# Nanobody variants against an MpsC domain protein

The target is the Na+-translocating membrane potential-generating system MpsC domain-containing protein from Candidatus Epulonipiscium sp.

Target sequence, possibly one domain of the protein: MKQNKEKLSKIIDEILTYLFSIGATDISVRVQEKEKEFIVHIQSDFALGHEKKIKQMSKFLNVPRQRDMEEYYWNLTGTSHVGKELFVVGIMIDRVEISTEGQQLEIYLYRQK

Starting nanobody, numbered sequentially along the chain: QVQLQESGGGLVQAGGSLRLSCAGSGRTDDILDMAWFRQAPGKEREFVSSILWRTPATVYRDSVKGRFTIARDNAANAVYLQMNSLKPEDTAVYYCAATLEGERYMYWGQGTQVTVSS

The two are predicted to dock like this:
């Protein structure tokens, strides 16, 4: 339980780093703790020409959660290289939903306790 | 789809060494990581080691750190696990696994038996 919030903070940090790399200037983050899961809702703009990077983000995040591996992987977030792929985030979340409308991006991340 | 084939298992005395290899074929361009897991009889499958494909970083479970080394083949979609200072507790079937971009399941090999006698 205690580590879940630390891991969630690192997940959000990596996502923010990626959003800045695609030209985000206005980002909102809402975190809800539910009975059995955390829900992270992120809304952001992005710069023109980064549509491929959004597809890439979706591919890295849409991988199976690996509870037994996450204890070893989340330590990589301290190396500054891992955020480029977001794969490390992907193995720590149960589901992600990403959508765009114009130059606006919406992300829902779901992590079971 | 990707197909994974392990090799290099066998019987070795405690203190000895083995080198496992895992070769991938099929949709190998989309690989995000390759990993080794192991399963001893009557136990749950456990993570051993992995290598991230694009931003190469190696990860090890604590009990093998310093004894096992994972490395990627330059020319191939393959990984090796060099296992040194083997202990009887390392006895298990070792499985290669891969995670691919945008796929919500891991691909697994058939496994290779490693037996360490005391």
């Amino acid at each position: 339980m205690k580590q879940n919030k630390e891991k969630l903070s690192k997940i959000i940090d990596e996502i923010l780093t990626y959003l800045f790399s695609i030209g985000a200037t206005d980002i909102s983050v809402r975190v809800q703790e539910k009975e059995k899961e955390f829900i992270v809702h992120i809304q952001s703009d992005f710069a023109l020409g980064h549509e491929k990077k959004i597809k890439q983000m979706s591919k890295f995040l849409n991988v199976p959660r690996q509870r037994d591996m996450e204890e070893y992987y989340w330590n990589l977030t301290g190396t500054s290289h891992v955020g480029k792929e977001l794969f490390v985030v992907g193995i720590m979340i149960d589901r992600v939903e990403i959508s765009t409308e114009g130059q606006q991006l919406e992300i829902y991340l779901y992590r079971q306790k | 789809q990707v197909q994974l084939q392990e090799s290099g298992g066998g019987l070795v005395q405690a203190g000895g060494s083995l080198r496992l290899s895992c070769a991938g074929s099929g949709r190998t361009d989309d690989i995000l990581d390759m990993a080794w897991f192991r399963q001893a009889p009557g136990k749950e499958r456990e993570f051993v080691s992995s290598i991230l494909w694009r931003t190469p970083a190696t990860v090890y479970r604590d009990s093998v750190k310093g004894r096992f080394t994972i490395a990627r083949d330059n020319a191939a979609n393959a990984v090796y696990l060099q296992m040194n200072s083997l202990k009887p507790e390392d006895t298990a079937v070792y499985y290669c696994a891969a995670t691919l971009e945008g796929e919500r399941y891991m691909y697994w090999g058939q496994g290779t038996q490693v037996t360490v006698s005391s």

All structures and binding outcomes here are computed predictions, with nothing measured.

## Variant 1: G102N

The binder's Gly102, in CDR3, forms a backbone-to-backbone hydrogen bond with target Lys59. Scoring G102N suggests essentially unchanged binding, so the starting design remains the baseline. Asn102 keeps that bond, rests against Lys59 and hydrogen-bonds to target Asn62, but the added contacts bring no evident advantage.

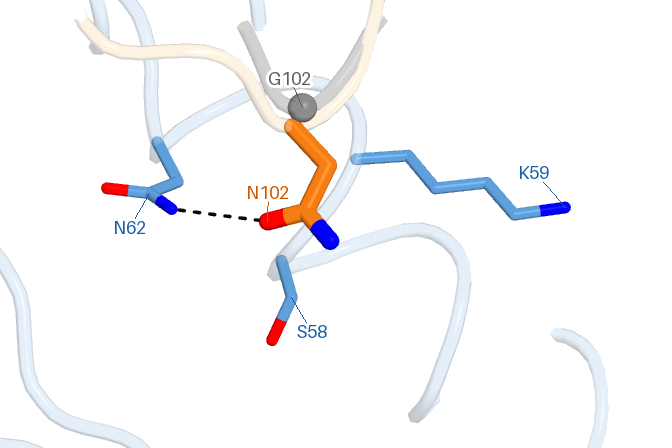
G102N beside target Ser58, Lys59 and Asn62, with the old side chain gray, the new one orange and the target's residues blue. In every panel, a dashed line is a polar contact in that particular model; the description keeps to bonds found in a majority of the models.

## Variant 2: D33N and L52I

In CDR1, Asp33 hydrogen-bonds to target Tyr73 and touches Phe87; in CDR2, Leu52 lies against target Tyr73 and Leu76. With both mutations, predicted binding comes out stronger, and this becomes the baseline.

Asn33 keeps Phe87 but loses the hydrogen bond, while Ile52 holds Tyr73 and trades Leu76 for target Lys84 and Phe87. Removing a charge beside aromatic rings may help, as may the repacking, but the effects cannot be separated here.

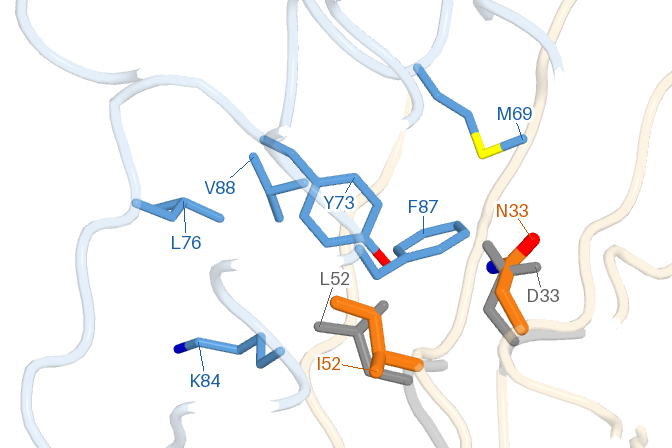
D33N and L52I with target Tyr73, Leu76, Lys84 and Phe87.

## Variant 3: I52P and R54S

The binder's Ile52 touches target Tyr73, Lys84 and Phe87, while nearby Arg54 has no consistent partner. Following these mutations, predicted binding is sharply reduced, and the baseline stands. No reliable complex emerges. Proline could distort CDR2 and shrink its hydrophobic surface, though R54S may contribute.

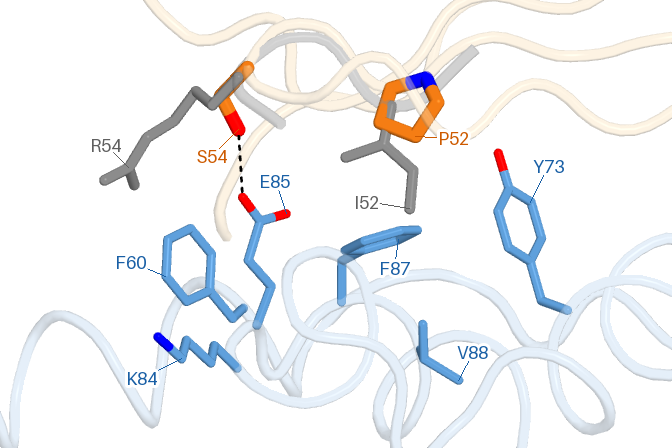
I52P and R54S near target Tyr73, Lys84, Glu85 and Phe87.

## Variant 4: S50V and R104N

Ser50 in CDR2 touches and hydrogen-bonds to target Tyr73. Arg104 in CDR3 lies along target Asn62 and bonds to the backbone of Val63 and Asp94. When both mutations go into the binder, predicted affinity falls steeply, so neither is kept.

The model cannot place this variant with confidence. Valine may crowd Tyr73, and asparagine is probably too short to span arginine's backbone partners.

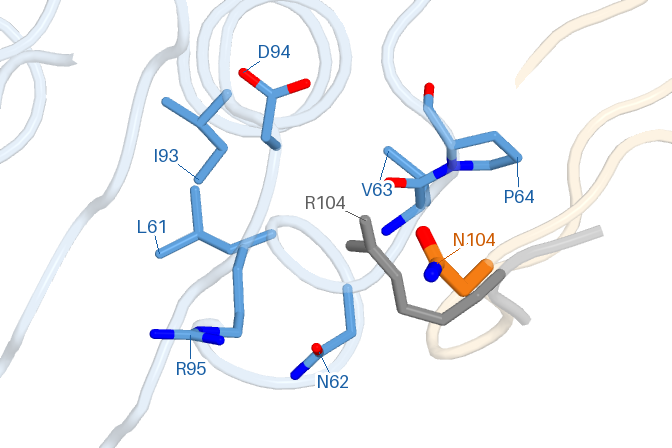
R104N laid onto the earlier design's pose, near target Asn62, Val63 and Asp94.

## Variant 5: G102N and Y105R

The binder's Gly102 bonds to the backbone of target Lys59, and Tyr105 only grazes target Pro64. With this CDR3 pair, the binder is predicted to end up binding better, and both mutations join the baseline.

Asn102 keeps the backbone bond and adds a hydrogen bond to target Asn62, while Arg105 stays marginal. G102N alone was neutral in an earlier background, which hints at Y105R or the combination. Arg105's own contacts offer no explanation.

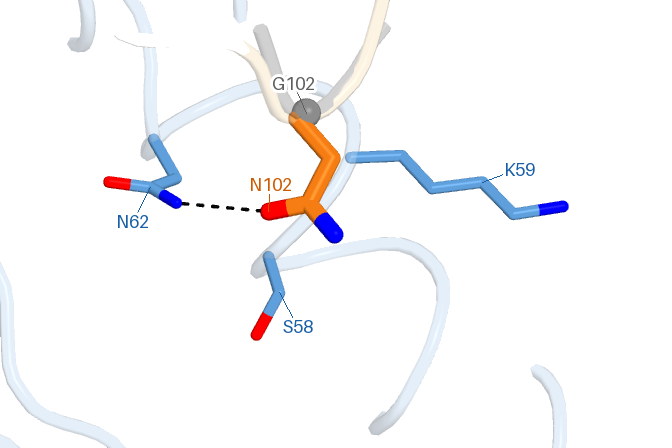
G102N with target Ser58, Lys59 and Asn62.

## Variant 6: A57R

Ala57 in CDR2 touches target Val82, and its backbone hydrogen-bonds to target Tyr73. Scoring A57R suggests poorer binding, and alanine stays.

Arg57 reaches target Leu76 and hydrogen-bonds to Thr79, but alanine's contacts disappear, and the binder's Ser50 loses some of its hold on target Met69 and Tyr73. The long side chain may unsettle how CDR2 sits.

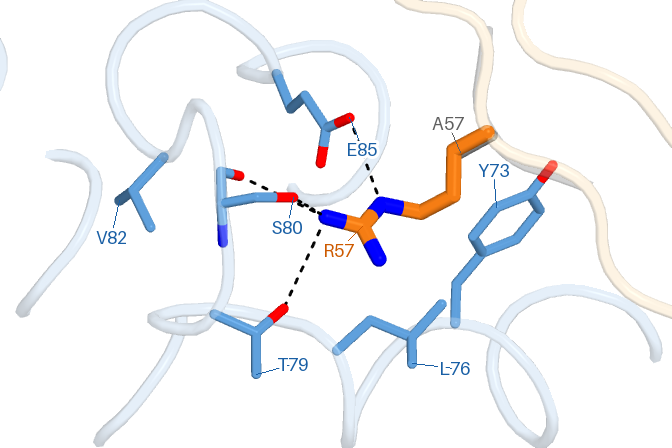
A57R among target Tyr73, Leu76, Thr79 and Val82.

## Variant 7: L32D and E101K

Leu32 in CDR1 sits against target Phe60 and Phe87, and Glu101 in CDR3 against target Lys59. With these mutations, predicted binding comes out far weaker than for the baseline, which is retained.

There is no dependable pose to inspect. Either change is chemically suspect: aspartate puts a charge against aromatic rings, and lysine brings like charges together at Lys59.

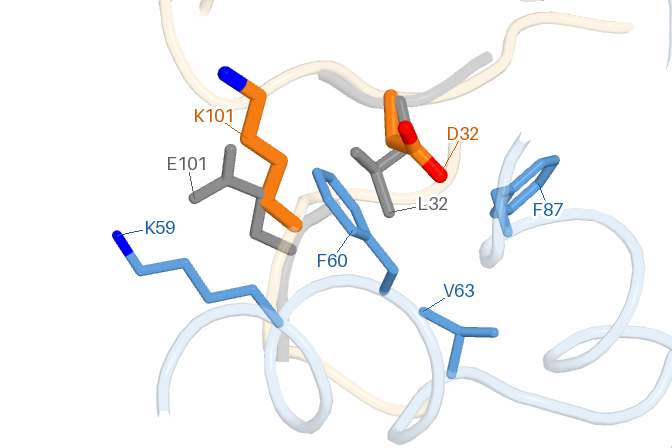
L32D and E101K laid onto the earlier design's pose, near target Lys59, Phe60 and Phe87.

## Variant 8: S50Y and R104I

The binder's Ser50 touches target Met69 and hydrogen-bonds to Tyr73, while Arg104 bonds to target Asn62 and the Asp94 backbone. Following these mutations, computed binding is greatly reduced, and both are dropped.

The binding geometry becomes uncertain. Tyrosine may be too large for serine's space, and isoleucine cannot supply arginine's side-chain hydrogen bonds.

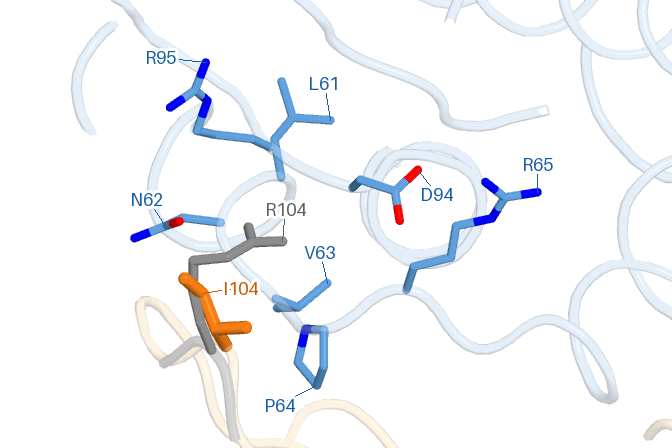
R104I laid onto the earlier design's pose, near target Asn62, Val63 and Asp94.

## Variant 9: L32F and R105I

The binder's Leu32 contacts target Phe60 and Phe87, and Arg105 just brushes target Pro64. With this pair in the binder, predicted affinity falls, so the baseline holds.

Phe32 keeps Phe87 but exchanges Phe60 for target Val63 and Ile91, and Ile105 remains peripheral. The binder's Asn33 loses Phe87 and its Thr99 loses Val63. The larger ring may displace these neighbors, although losing Arg105 could also matter.

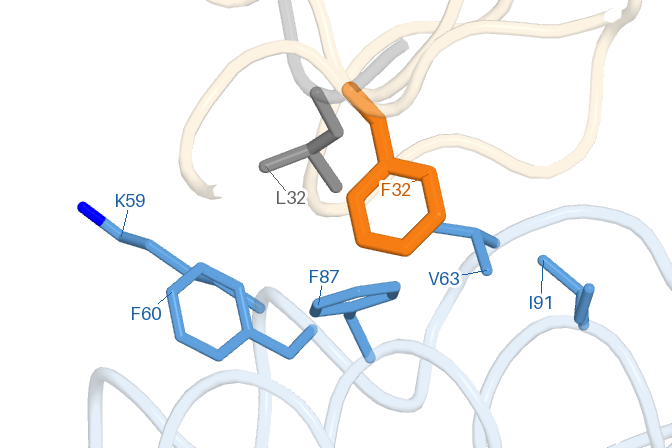
L32F with target Phe60, Val63, Phe87 and Ile91.

## Variant 10: S50I and V59M

The binder's Ser50 meets target Met69 and Tyr73, and Val59, also in CDR2, rests on target Tyr72 and Tyr73. With these mutations, the binder is expected to bind much worse, and neither carries forward.

The pose shifts. Ile50 leaves Tyr73 and touches Met69 and Phe87 on the target, while Met59 extends its reach to target Met69, Leu76 and Phe87. Meanwhile the binder's Leu32 and Asn33 lose Phe87, and Ile52 loses Tyr73. The extra bulk seems to gain local contacts at the expense of the overall fit.

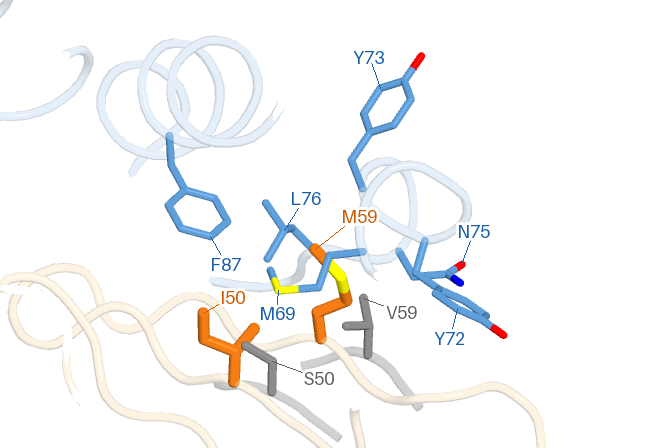
S50I and V59M with target Met69, Tyr72, Tyr73, Leu76 and Phe87.

## Variant 11: T99N and L100D

In CDR3, Thr99 touches target Val63 and Phe87 and hydrogen-bonds to Gln66, while Leu100 has only slight contact with Val63. Scoring the pair suggests far poorer binding, leaving the baseline unchanged.

No trustworthy arrangement is found. Both replacements are more polar and may suit this hydrophobic patch badly, or they may alter the loop's shape.

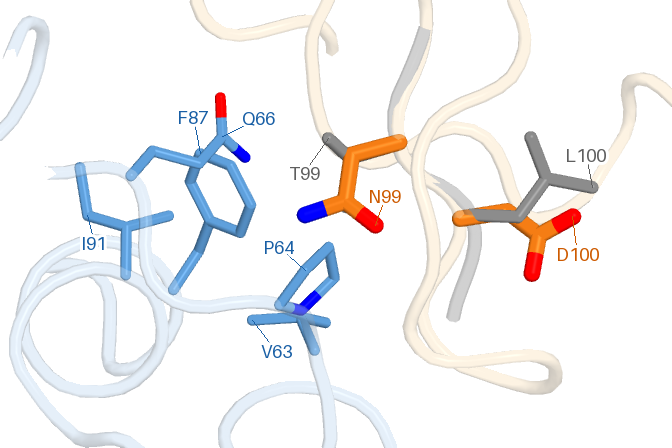
T99N and L100D laid onto the earlier design's pose, near target Val63, Gln66 and Phe87.

## Variant 12: L32K and R54V

The binder's Leu32 lies against target Phe60 and Phe87. In this baseline, its Arg54 also touches Phe60 and forms a salt bridge with target Glu85. With both replaced, predicted binding comes out much weaker, and the variant is set aside.

Its placement is unresolved. Lysine would bring a charge to the phenylalanines, and valine cannot form the salt bridge, so either could be responsible.

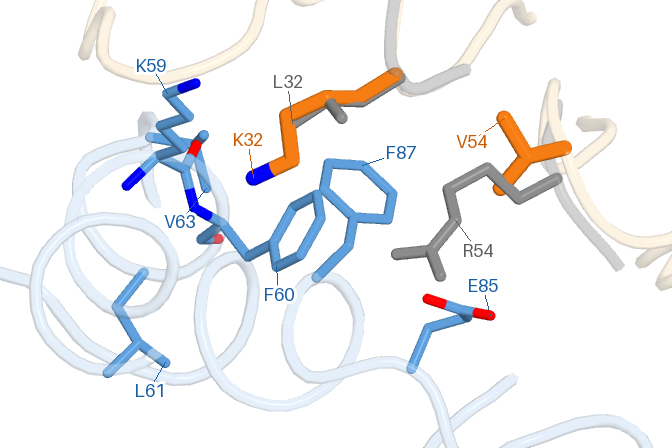
L32K and R54V laid onto the earlier design's pose, near target Phe60, Glu85 and Phe87.

## Variant 13: I52L and N102G

These mutations restore starting residues. The binder's Ile52 touches target Tyr73 and Phe87, and Asn102 bonds to target Asn62 and the Lys59 backbone. Following the reversions, predicted binding is about unaltered, and the baseline keeps Ile52 and Asn102.

Leu52 touches the same rings, and Gly102 retains only the backbone bond. Both positions appear to accept either residue. That points toward D33N and Y105R as sources of the earlier gains, though neither is tested alone.

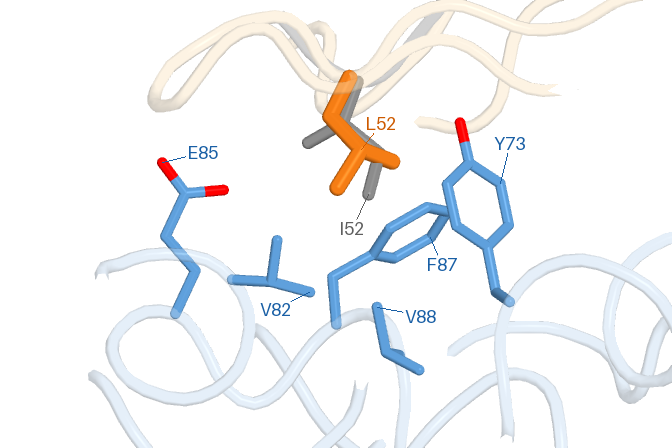
I52L near target Tyr73 and Phe87.

## Variant 14: L32Q and T99Q

The binder's Leu32 and Thr99 share target Phe87, with Leu32 also touching Phe60 and Thr99 meeting Val63 and Gln66. When both become glutamine, predicted affinity drops sharply, so the baseline stays.

The model settles on no credible complex. Even uncharged polar groups may be poor substitutes on this nonpolar surface, though the cost cannot be assigned to either site.

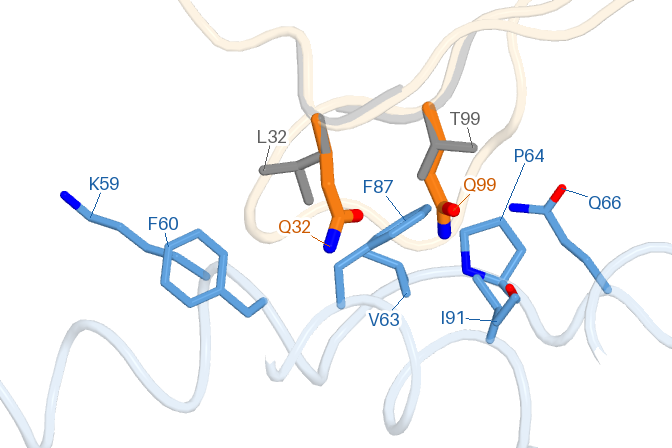
L32Q and T99Q laid onto the earlier design's pose, near target Phe60, Val63, Gln66 and Phe87.

## Variant 15: I52L and N102L

The binder's Ile52 contacts target Tyr73 and Phe87, while Asn102 hydrogen-bonds to target Lys59 and Asn62. With this pair, the binder is predicted to end up binding far worse, and it is not adopted.

No convincing pose remains. The only difference from variant 13 is leucine instead of glycine at 102, which implicates Leu102. Glycine and asparagine both adopt backbone angles that leucine disfavors, so the loop may need that freedom.

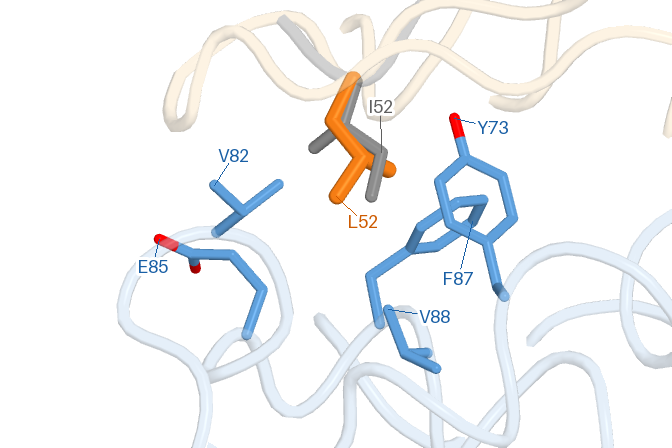
I52L laid onto the earlier design's pose, near target Tyr73 and Phe87.

## Variant 16: T55M and E101Y

Thr55 in CDR2 touches target Glu85, and Glu101 in CDR3 touches target Lys59. Scoring these mutations suggests much poorer binding, and both are discarded.

Met55 leaves Glu85 and only skims target Val82, while Tyr101 contacts target Lys59 and Phe60. The binder's Ser50 also loses its backbone bond to target Tyr73. Removing the negative charge near Lys59 may hurt, but the contacts do not clearly explain so large a drop.

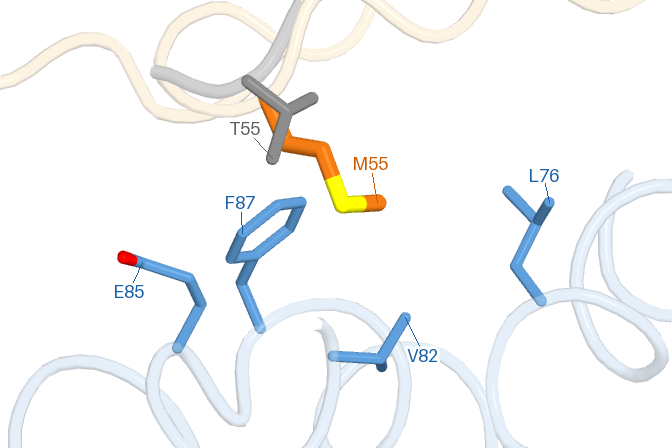
T55M with target Leu76, Val82, Glu85 and Phe87.

## Variant 17: T55R and R104Y

The binder's Thr55 rests against target Glu85, and Arg104 bonds to target Asn62 and the Asp94 backbone. With these mutations, computed binding comes out far below the baseline, which stands.

The variant has no well-defined pose, despite the possibility of pairing Arg55 with Glu85. Tyrosine probably cannot reproduce Arg104's hydrogen bonding, although every replacement of Arg104 so far has come with another mutation.

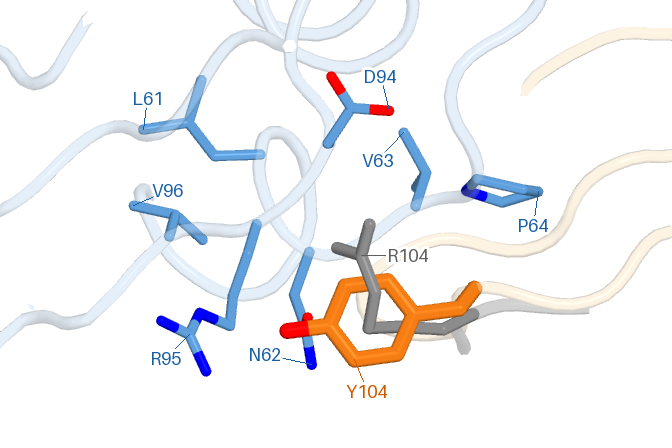
R104Y laid onto the earlier design's pose, near target Asn62, Val63 and Asp94.

## Variant 18: E101R

The binder's Glu101 lies against target Lys59. Following E101R alone, predicted binding is severely reduced, and glutamate is kept.

The pose moves, Arg101 finds no stable partner, and the binder's Arg104 loses its hydrogen bond to target Asn62. Repulsion from Lys59 is a plausible cause. A preference for negative charge here would also fit the lysine and tyrosine variants.

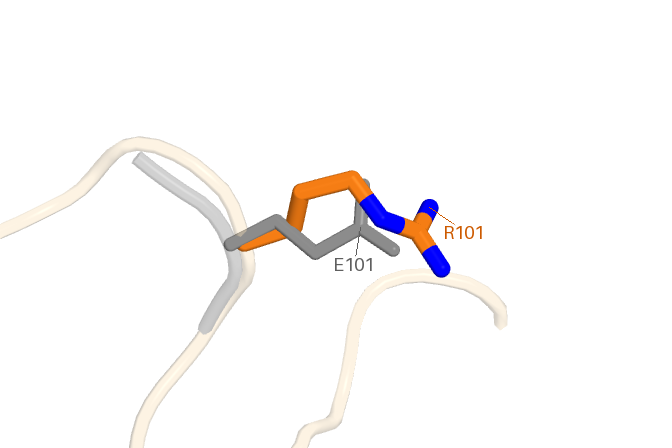
E101R, with the old binder laid onto the new pose and no target residue close enough to draw.

## Variant 19: S50G

The binder's Ser50 touches target Met69 and Tyr73 and hydrogen-bonds to the latter. When S50G goes into the binder, predicted affinity rises, making this the new baseline.

Gly50 hardly contacts Tyr73, but the binder's Asn33 now rests against that ring and hydrogen-bonds to it, and framework Phe37 regains target Met69. This comes despite lost hydrogen bonds from binder Ala57 to Tyr73 and from binder Thr99 to target Gln66. Removing the side chain probably lets Tyr73 settle against Asn33. Space appears to matter more than serine's hydrogen bonds, consistent with the poor predictions for variants carrying valine, isoleucine or tyrosine here.

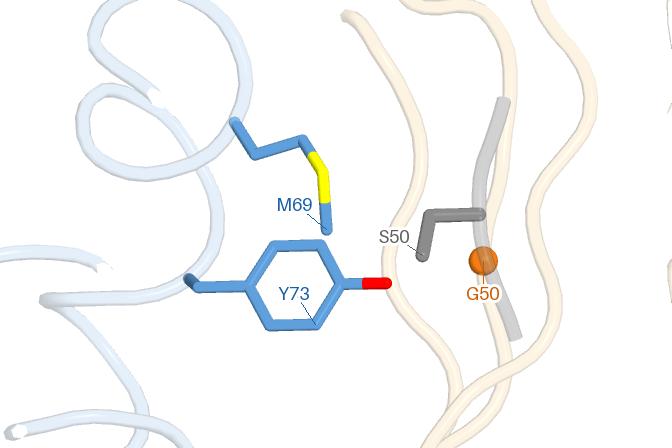
S50G with target Met69 and Tyr73.

## The final design

The best design is variant 19, carrying D33N, S50G, L52I, G102N and Y105R. It is predicted to bind far better than the starting nanobody, with a confidently modelled interface.

Final sequence: QVQLQESGGGLVQAGGSLRLSCAGSGRTDDILNMAWFRQAPGKEREFVSGIIWRTPATVYRDSVKGRFTIARDNAANAVYLQMNSLKPEDTAVYYCAATLENERRMYWGQGTQVTVSS

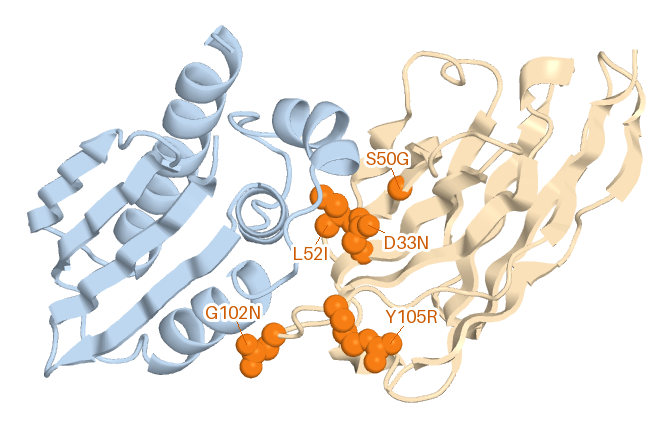
The final complex, with the target pale blue, the binder pale orange and side chains that differ from the start as orange spheres.

## What this target wants from a binder

The predictions favor a close, uncrowded fit over the target's hydrophobic helical surfaces. Binder Leu32 covers target Phe60 and Phe87, and Thr99 covers Val63 and Phe87. Target Tyr73 is best served by Asn33, isoleucine or leucine at 52, and the room left by Gly50. Small Ala57, compact Val59 and framework Phe37, Phe47 and Arg61 complete the contact around target Met69, Tyr72 and Leu76.

Along the target's stretch from Lys59 to Gln66, the predictions favor a largely polar CDR3. That means glutamate at 101, asparagine or glycine at 102, backbone hydrogen bonds from 102 and 103, and Arg104 reaching target Asn62 and the Val63 and Asp94 backbones. Binder Met106 rests on target Pro64 and Gln66, and Arg105 is worth retaining, though its role is unexplained.

The clearest things to avoid are arginine at 57 or 101 and leucine at 102. Paired mutations also argue, less directly, against bulk at 50, polar or larger residues at 32, proline at 52, and replacing Arg54, Thr55, Thr99 or Arg104. Extra contacts alone are a poor guide, since the predictions favor side chains that leave their neighbors well seated.